A surface that mixes charged side chains with exposed hydrophobic ones sets a binder two tasks at once: it must cover the nonpolar patches, and it must offer partners to the polar groups that lose water in the process. The site considered here, on a peptidoglycan-binding protein from Streptomyces, presented several arginines and acidic residues alongside a tryptophan, a leucine and a valine. All structures and binding effects described here were computed, not measured in a laboratory.

Target sequence: MKKHLAATLAAVAVFSGLGVTTASTAQANSPCAKASWYTLRSGDRVPLPATSGGSFSCIMGRGAGGEHVKALQWALNRCEGARLDVDGAFGPATESALRTAQSRNGVASDGVYGPNTRNAIRWEIRRSSGSTYCGRLG

Starting minibinder, 69 residues: QKLSEAEYKKRWDVMLAGYNAVVRAQRAAKAAKAAGIDPEKNQKLIDRLEKILEAYDRMFDYFVEKYGQ

Modelled complex:
């Protein structure tokens, strides 16, 4: 097993003091709470946002904080042309970069991460050989 | 070429801190240019910082390839 978990960024999660609750859709997903390794059929791996229970079907937006935000920020920098501070804070710059990536990849450009965005954007996928490439999961 | 998990994380965190500092500097230069403050000087700074970020990208690739087994 590779030491990918040890390579996961250790970050002090900094949450803003005020959460913003948007109106729920009828099928809102649970919040993203952590980053977890997703293994593709090839055996290649990528850290993705996940719920506390390990589901990769999660939602996050402005005000979110933690390793799940770092995973998105990293992907946006490496594979979607952004230059974000990879700090684990979902602020205006992260929202703007996400909107750009969503628009470029043909999904609703709402600045909110969810399963449709997960499938549409490119992620930095790590081969067992140590090299990486940008690819879509969906 | 293996590192302990602690040493890998330590080196990764140092590299990322440097990367983030350069990102913040570039964003400040972009904001200054957009505000009309020394736009030619700030454009040169933006370009120089982009080359540094590209070097960081290569360093991360090398680090994962060399120590990520």
């Amino acid at each position: 097993m590779k030491k990918h978990l040890a390579a996961t960024l250790a970050a002090v999660a900094v949450f803003s003091g005020l959460g913003v609750t948007t109106a729920s859709t009828a099928q809102a997903n649970s919040p993203c709470a952590k980053a977890s390794w997703y293994t593709l059929r090839s055996g290649d791996r990528v850290p993705l946002p996940a719920t506390s229970g390990g589901s990769f079907s999660c939602i996050m937006g402005r005000g979110a904080g933690g390793e799940h935000v770092k995973a998105l920020q990293w992907a946006l920098n490496r594979c979607e042309g952004a230059r974000l501070d990879v700090d684990g804070a979902f602020g205006p710059a992260t929202e703007s970069a996400l909107r750009t990536a969503q628009s470029r990849n043909g999904v609703a450009s709402d600045g909110v991460y969810g399963p449709n965005t997960r499938n549409a954007i490119r992620w930095e996928i790590r081969r067992s050989s140590g090299s990486t490439y940008c690819g879509r999961l969906g | 070429q293996k590192l302990s998990e602690a040493e890998y994380k330590k080196r990764w965190d140092v590299m990322l801190a440097g990367y983030n500092a350069v990102v913040r500097a570039q964003r400040a230069a972009k904001a200054a240019k957009a505000a009309g403050i020394d736009p030619e000087k700030n454009q040169k700074l933006i370009d120089r910082l982009e080359k540094i970020l590209e070097a960081y990208d290569r360093m991360f690739d090398y680090f994962v390839e060399k120590y990520g087994q």

The binder met the target with two helices. On helix 1, Trp12 rested against target Trp74, Leu16 against target Val86 and Val23 against target Leu84, while Asn20 and Arg24 engaged target Asp85. On helix 2, Phe60 also touched target Trp74, and Glu50, Asp57 and Asp61 formed salt bridges with target Arg78 or Arg83. Each trial made one change to the template, meaning the best design so far, and was judged against it.

## Trial 1: p.Phe60Tyr

The change p.Phe60Tyr was predicted to strongly disfavor complex formation. Either ring at this helix 2 position lay against target Trp74, but with tyrosine the binder shifted: its Asn20 lost a hydrogen bond to target Asp85, which formed a salt bridge with binder Arg27. The added hydroxyl may have been hard to accommodate at a nonpolar contact. Phe60 was retained.

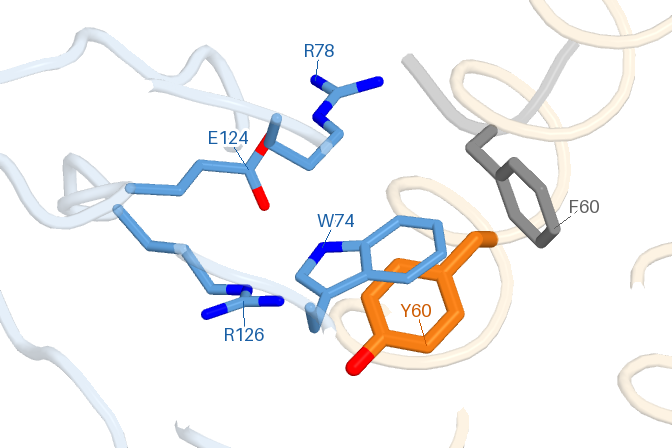
Binder p.Phe60Tyr, with the old side chain gray, the new one orange, and target Trp74, Arg78, Glu124 and Arg126 blue. Throughout, dashed lines are the polar contacts of just the one model drawn; the text follows the consensus of the predictions, so the two can differ.

## Trial 2: p.Trp12Tyr

The p.Trp12Tyr variant lost much of its predicted affinity. Trp12 on helix 1 had packed against target Trp74, whereas the variant could not be placed reliably on the target. A smaller ring bearing a hydroxyl may have suited this patch poorly, but there were no trustworthy new contacts to inspect. The template stayed as it was.

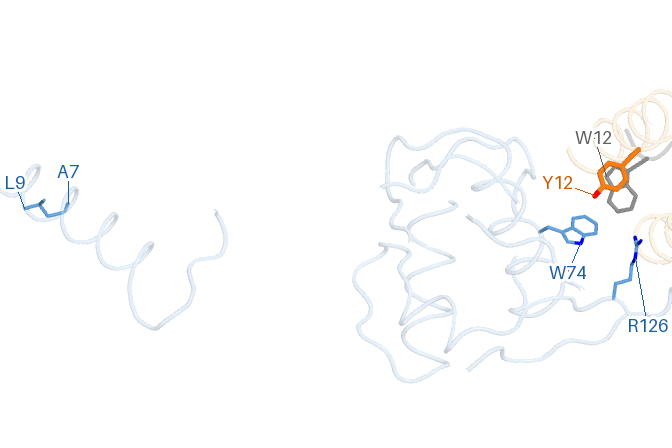
Binder p.Trp12Tyr with target Ala7, Leu9, Trp74 and Arg126.

## Trial 3: p.Leu16Phe

The p.Leu16Phe variant was expected to lose considerable affinity for the target. On helix 1, phenylalanine kept leucine's contact with target Val86 and also reached target Trp74, as did binder Tyr19. However, binder Asn20 lost its hydrogen bond and packing with target Asp85, and binder Val64 left target Arg126. The bulkier ring probably gained packing at the expense of the surrounding fit, and Leu16 stayed.

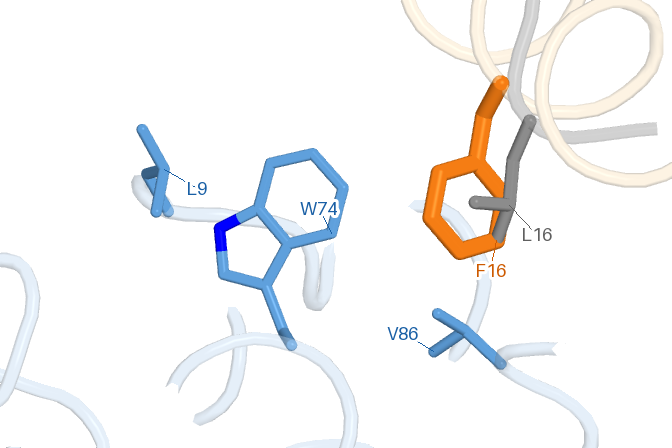
Binder p.Leu16Phe with target Leu9, Trp74 and Val86.

## Trial 4: p.Leu53Glu

For p.Leu53Glu, the computed binding outlook was strongly negative. Leu53 on helix 2 had lain against target Arg83, and the variant had no dependable binding pose. An acid might seem a natural partner for arginine, but binder Glu50 and Asp57 already paired with this one. Another carboxylate plausibly crowded like charges while removing nonpolar packing. The change was dropped.

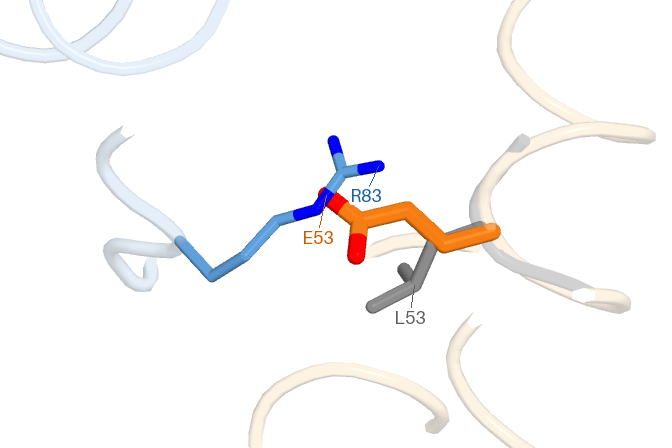
Binder p.Leu53Glu laid onto the template's pose, beside target Arg83.

## Trial 5: p.Glu50Asp

Relative to the template, p.Glu50Asp made the modelled interaction much weaker. Both acids formed a salt bridge from helix 2 to target Arg83, so the contacts did not explain the loss. Aspartate's shorter reach and lower helix propensity were possible causes. Glu50 was kept.

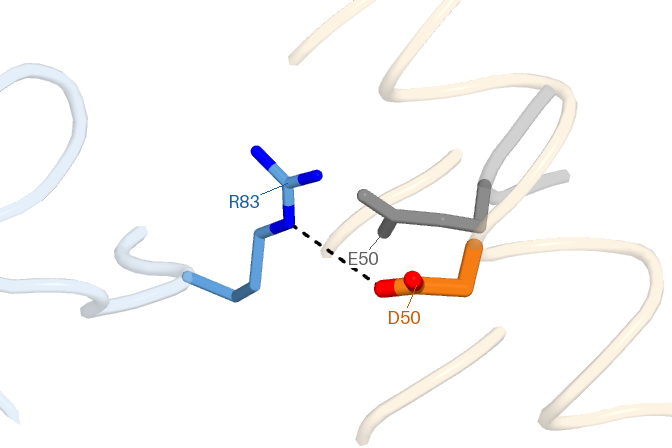
Binder p.Glu50Asp beside target Arg83.

## Trial 6: p.Asn20Tyr

The change p.Asn20Tyr was computed to disfavor complex formation heavily. Asn20 on helix 1 had nestled against target Asp85 and Val86, hydrogen bonding to the former and to the backbone of the latter. With tyrosine, no convincing arrangement of the complex emerged. A large ring probably could not reproduce the close polar fit of the small amide, and Asn20 remained.

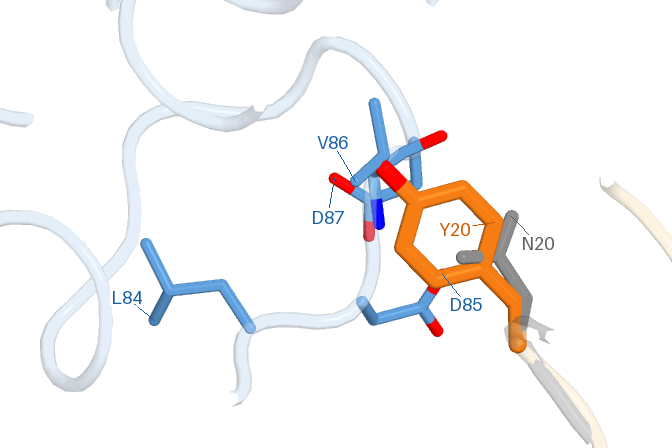
Binder p.Asn20Tyr laid onto the template's pose, with target Leu84, Asp85, Val86 and Asp87.

## Trial 7: p.Gln26Arg

The p.Gln26Arg variant gained predicted affinity. Gln26 on helix 1 had only grazed target Arg83, whereas arginine packed against it. Despite their like charges, arginines can lie together when acids are nearby, and binder Glu50 and Asp57 may have provided that compensation. This variant became the template.

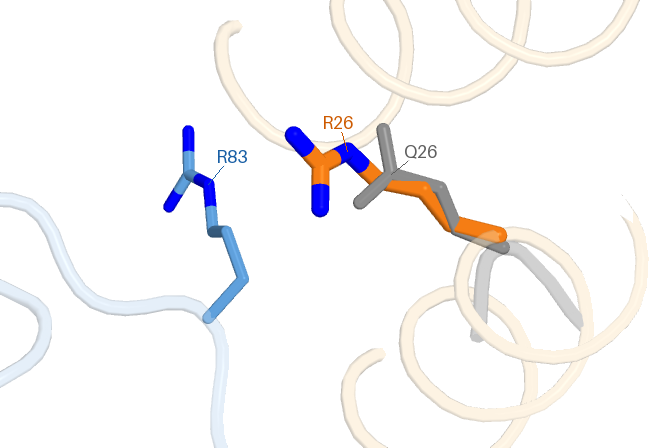
Binder p.Gln26Arg beside target Arg83.

## Trial 8: p.Trp12Phe

Built on the Arg26 template, the p.Trp12Phe variant was expected to lose a great deal of affinity. Phenylalanine on helix 1 still met target Trp74, as tryptophan had, so the contacts offered no clear cause. The smaller ring may have covered its partner less well in this background. The template kept Trp12.

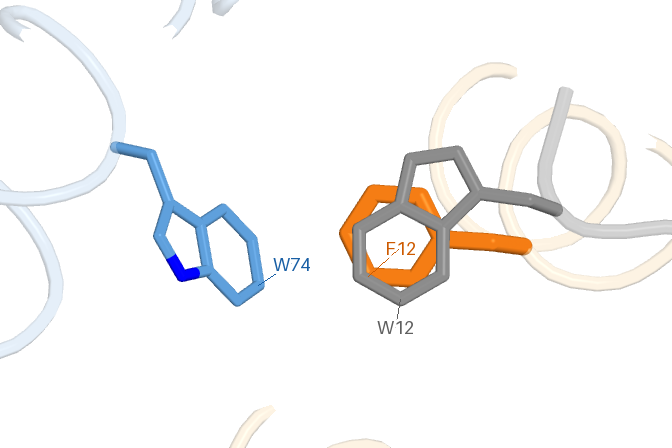
Binder p.Trp12Phe beside target Trp74.

## Trial 9: p.Val64Ser

For p.Val64Ser, the predicted binding outlook was positive. Val64, late in helix 2, had leaned on target Arg126, while serine instead formed a hydrogen bond to the backbone of target Gly130. A side chain able to donate a hydrogen bond seemed to suit this polar part of the site better than a branched hydrocarbon. Ser64 joined Arg26 in the template.

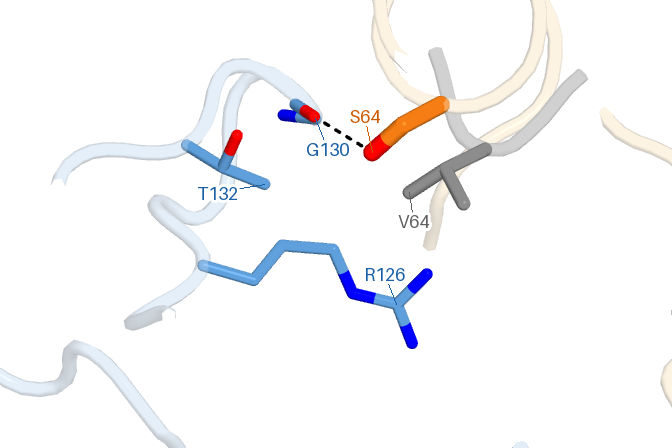
Binder p.Val64Ser with target Arg126, Gly130 and Thr132.

## Trial 10: p.Leu53Phe

Relative to the template, p.Leu53Phe made the modelled interaction neither clearly stronger nor weaker. The ring preserved the helix 2 packing against target Arg83. Elsewhere, binder Lys2 gained a hydrogen bond to the backbone of target Ser129 and binder Tyr19 met target Trp74, but Arg83 lost its hydrogen bond with Tyr19 and its salt bridge with binder Asp57. These effects may have cancelled. Together with trial 4, this suggested that nonpolar character mattered more here than exact shape. Leu53 stayed.

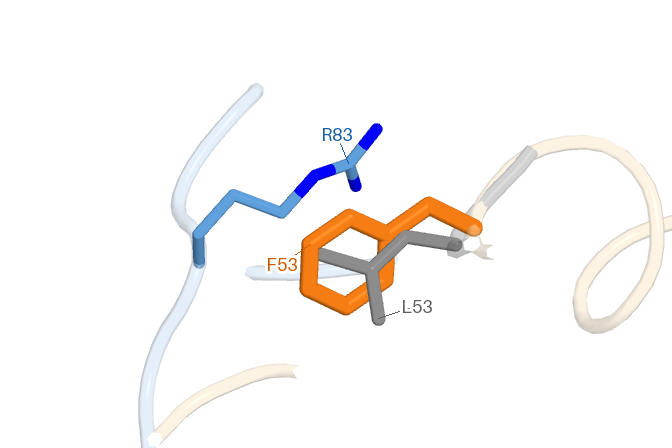
Binder p.Leu53Phe beside target Arg83.

## Trial 11: p.Ser64Gln

The change p.Ser64Gln was predicted to leave complex formation essentially unaffected. Glutamine traded serine's hydrogen bond to the backbone of target Gly130 for one to target Arg126. This helix 2 position apparently accepted polar side chains of different lengths when each found a partner. Ser64 was retained.

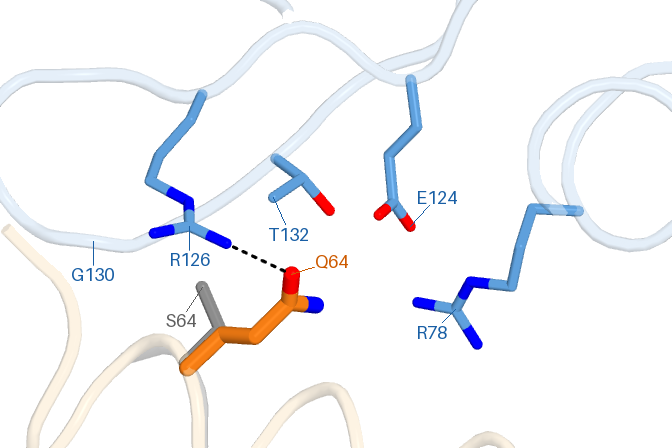
Binder p.Ser64Gln with target Arg78, Glu124, Arg126, Gly130 and Thr132.

## Trial 12: p.Tyr8Asp

The p.Tyr8Asp variant suffered a large loss of computed affinity. In the template, Tyr8 on helix 1 hydrogen bonded to target Arg126, but aspartate held no lasting contact, probably because it was too short to exploit its complementary charge. Hydrogen bonds from binder Asn20 to target Asp85 and from binder Gln69 to target Arg45 also disappeared, although binder Arg27 gained a salt bridge with Asp85. Tyr8 was kept.

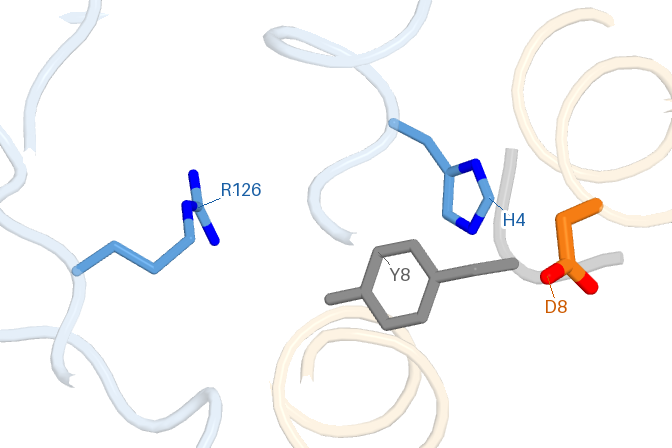
Binder p.Tyr8Asp with target His4 and Arg126.

## Trial 13: p.Ser64Pro

The p.Ser64Pro variant was expected to lose affinity for the target. Proline touched target Arg126 and Gly130 but lacked serine's hydrogen bond, and the backbone hydrogen bond between binder Gln69 and target Arg45 was lost too. Proline cannot donate a hydrogen bond, and it may also have distorted the end of helix 2. The change was not carried forward.

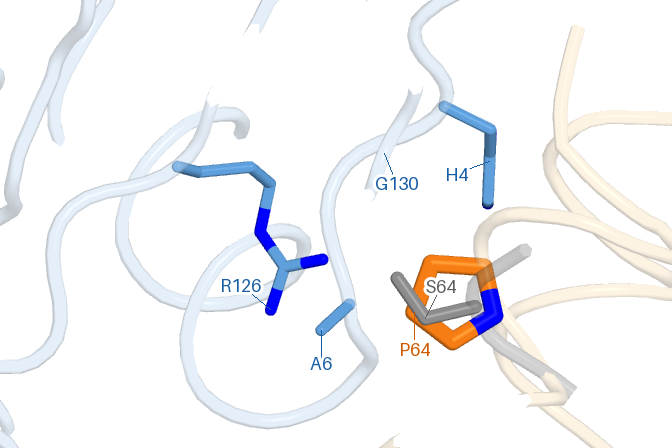
Binder p.Ser64Pro, with the template laid onto the new pose, near target His4, Ala6, Arg126 and Gly130.

## Trial 14: p.Lys2Gln

For p.Lys2Gln, the computed binding outlook was neutral. Neither side chain, in the loop at the binder's amino terminus, made a persistent contact with the target, which was consistent with the charge mattering little here. The template kept Lys2.

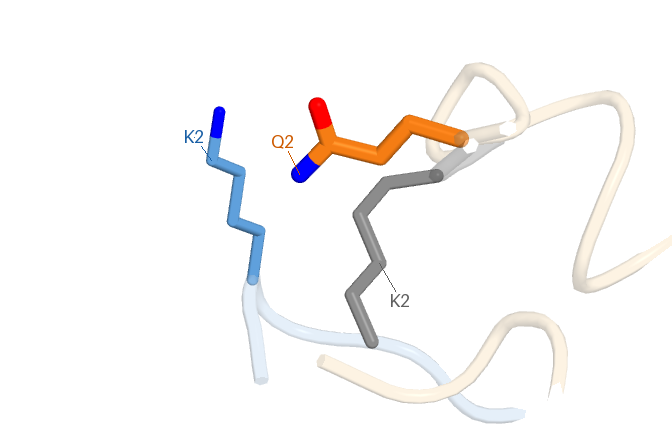
Binder p.Lys2Gln, with the template laid onto the new pose, near the target's own Lys2.

## Trial 15: p.Gln69Trp

Relative to the template, p.Gln69Trp left the predicted interaction about as strong as before. The binder's last residue, in a loop, kept its backbone hydrogen bond with target Arg45, and binder Tyr19 gained packing against target Trp74. A contact made through the backbone plausibly depended little on the side chain. Gln69 stayed.

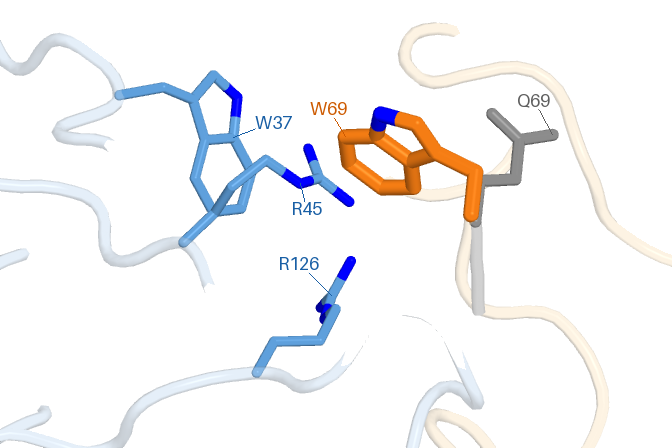
Binder p.Gln69Trp with target Trp37, Arg45 and Arg126.

## Trial 16: p.Lys9Glu

The change p.Lys9Glu was computed to have little effect on complex formation. Lys9 on helix 1 had no stable partner, while glutamate rested against target His4. Neither this contact nor the reversed charge appeared to add much, and the template was unchanged.

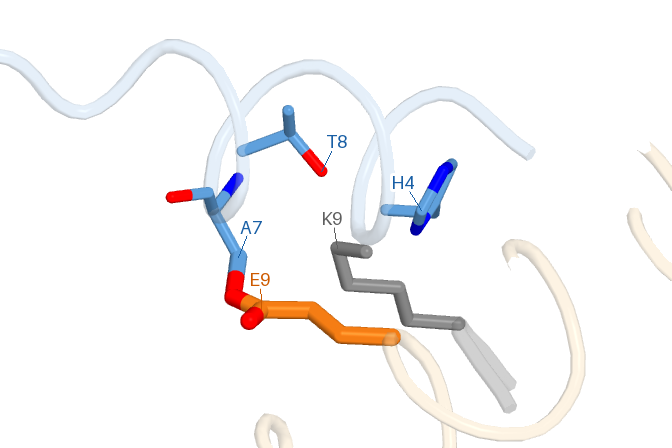
Binder p.Lys9Glu with target His4, Ala7 and Thr8.

## Trial 17: p.Trp12Phe

Built on the template carrying Arg26 and Ser64, the p.Trp12Phe variant gained predicted affinity. Phenylalanine again took over tryptophan's packing against target Trp74, and this time binder Lys2 gained a hydrogen bond to the backbone of target Ser129. The same helix 1 change had fared far worse in trial 8, where the template differed only in having Val64. Ser64 may have let the binder settle in a way that suited the smaller ring, but the contacts did not establish this, and variability in the predictions could also have contributed. Phe12 was carried forward.

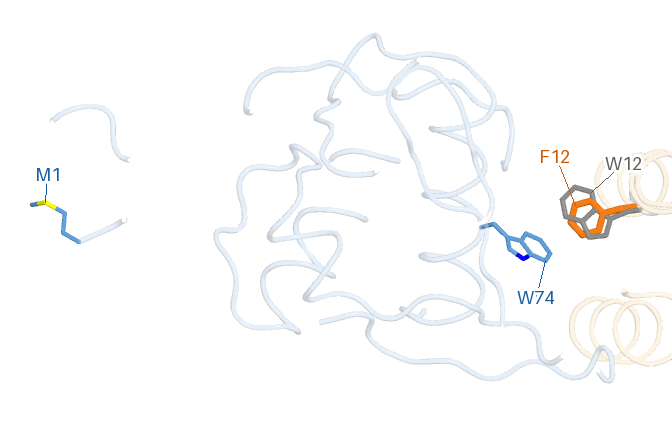
Binder p.Trp12Phe with target Met1 and Trp74.

The best design overall carried p.Trp12Phe/p.Gln26Arg/p.Val64Ser. It ranked far above the starting design in predicted binding, and its interface was modelled with confidence.

Final sequence: QKLSEAEYKKRFDVMLAGYNAVVRARRAAKAAKAAGIDPEKNQKLIDRLEKILEAYDRMFDYFSEKYGQ

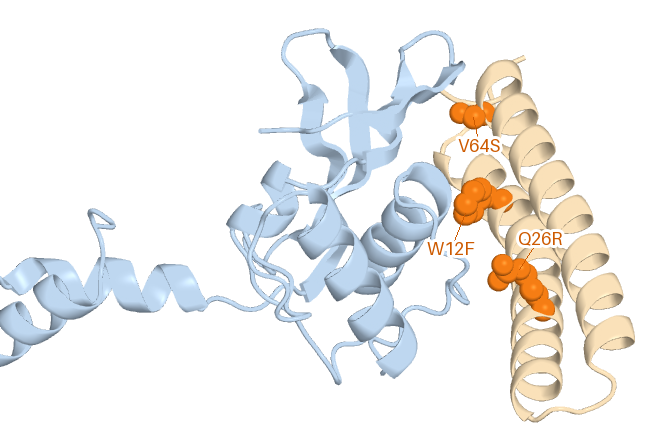
The whole final complex, with the target pale blue, the binder pale orange, and the changed side chains Phe12, Arg26 and Ser64 as orange spheres.

Around target Trp74 and Val86, the predictions favored closely fitted nonpolar side chains: phenylalanine at binder position 60, leucine at 16, and tryptophan or phenylalanine at 12, with phenylalanine preferred only when Ser64 was present. Around target Arg83, they favored glutamate at binder position 50, leucine or phenylalanine at 53, and arginine at 26. Binder Asp57 and Asp61 paired with target Arg78, and binder Arg24 with target Asp85, although these positions were never varied.

For hydrogen bonding, the predictions favored asparagine at binder position 20 for target Asp85 and Val86, tyrosine at 8 for target Arg126, and serine or glutamine at 64 for target Gly130 or Arg126. Binder positions 2, 9 and 69 tolerated the single change tried at each. The predictions argued against tyrosine at 12 or 60, bulky rings at 16 or 20, short aspartates at 8 or 50, an extra acid at 53, and proline at 64.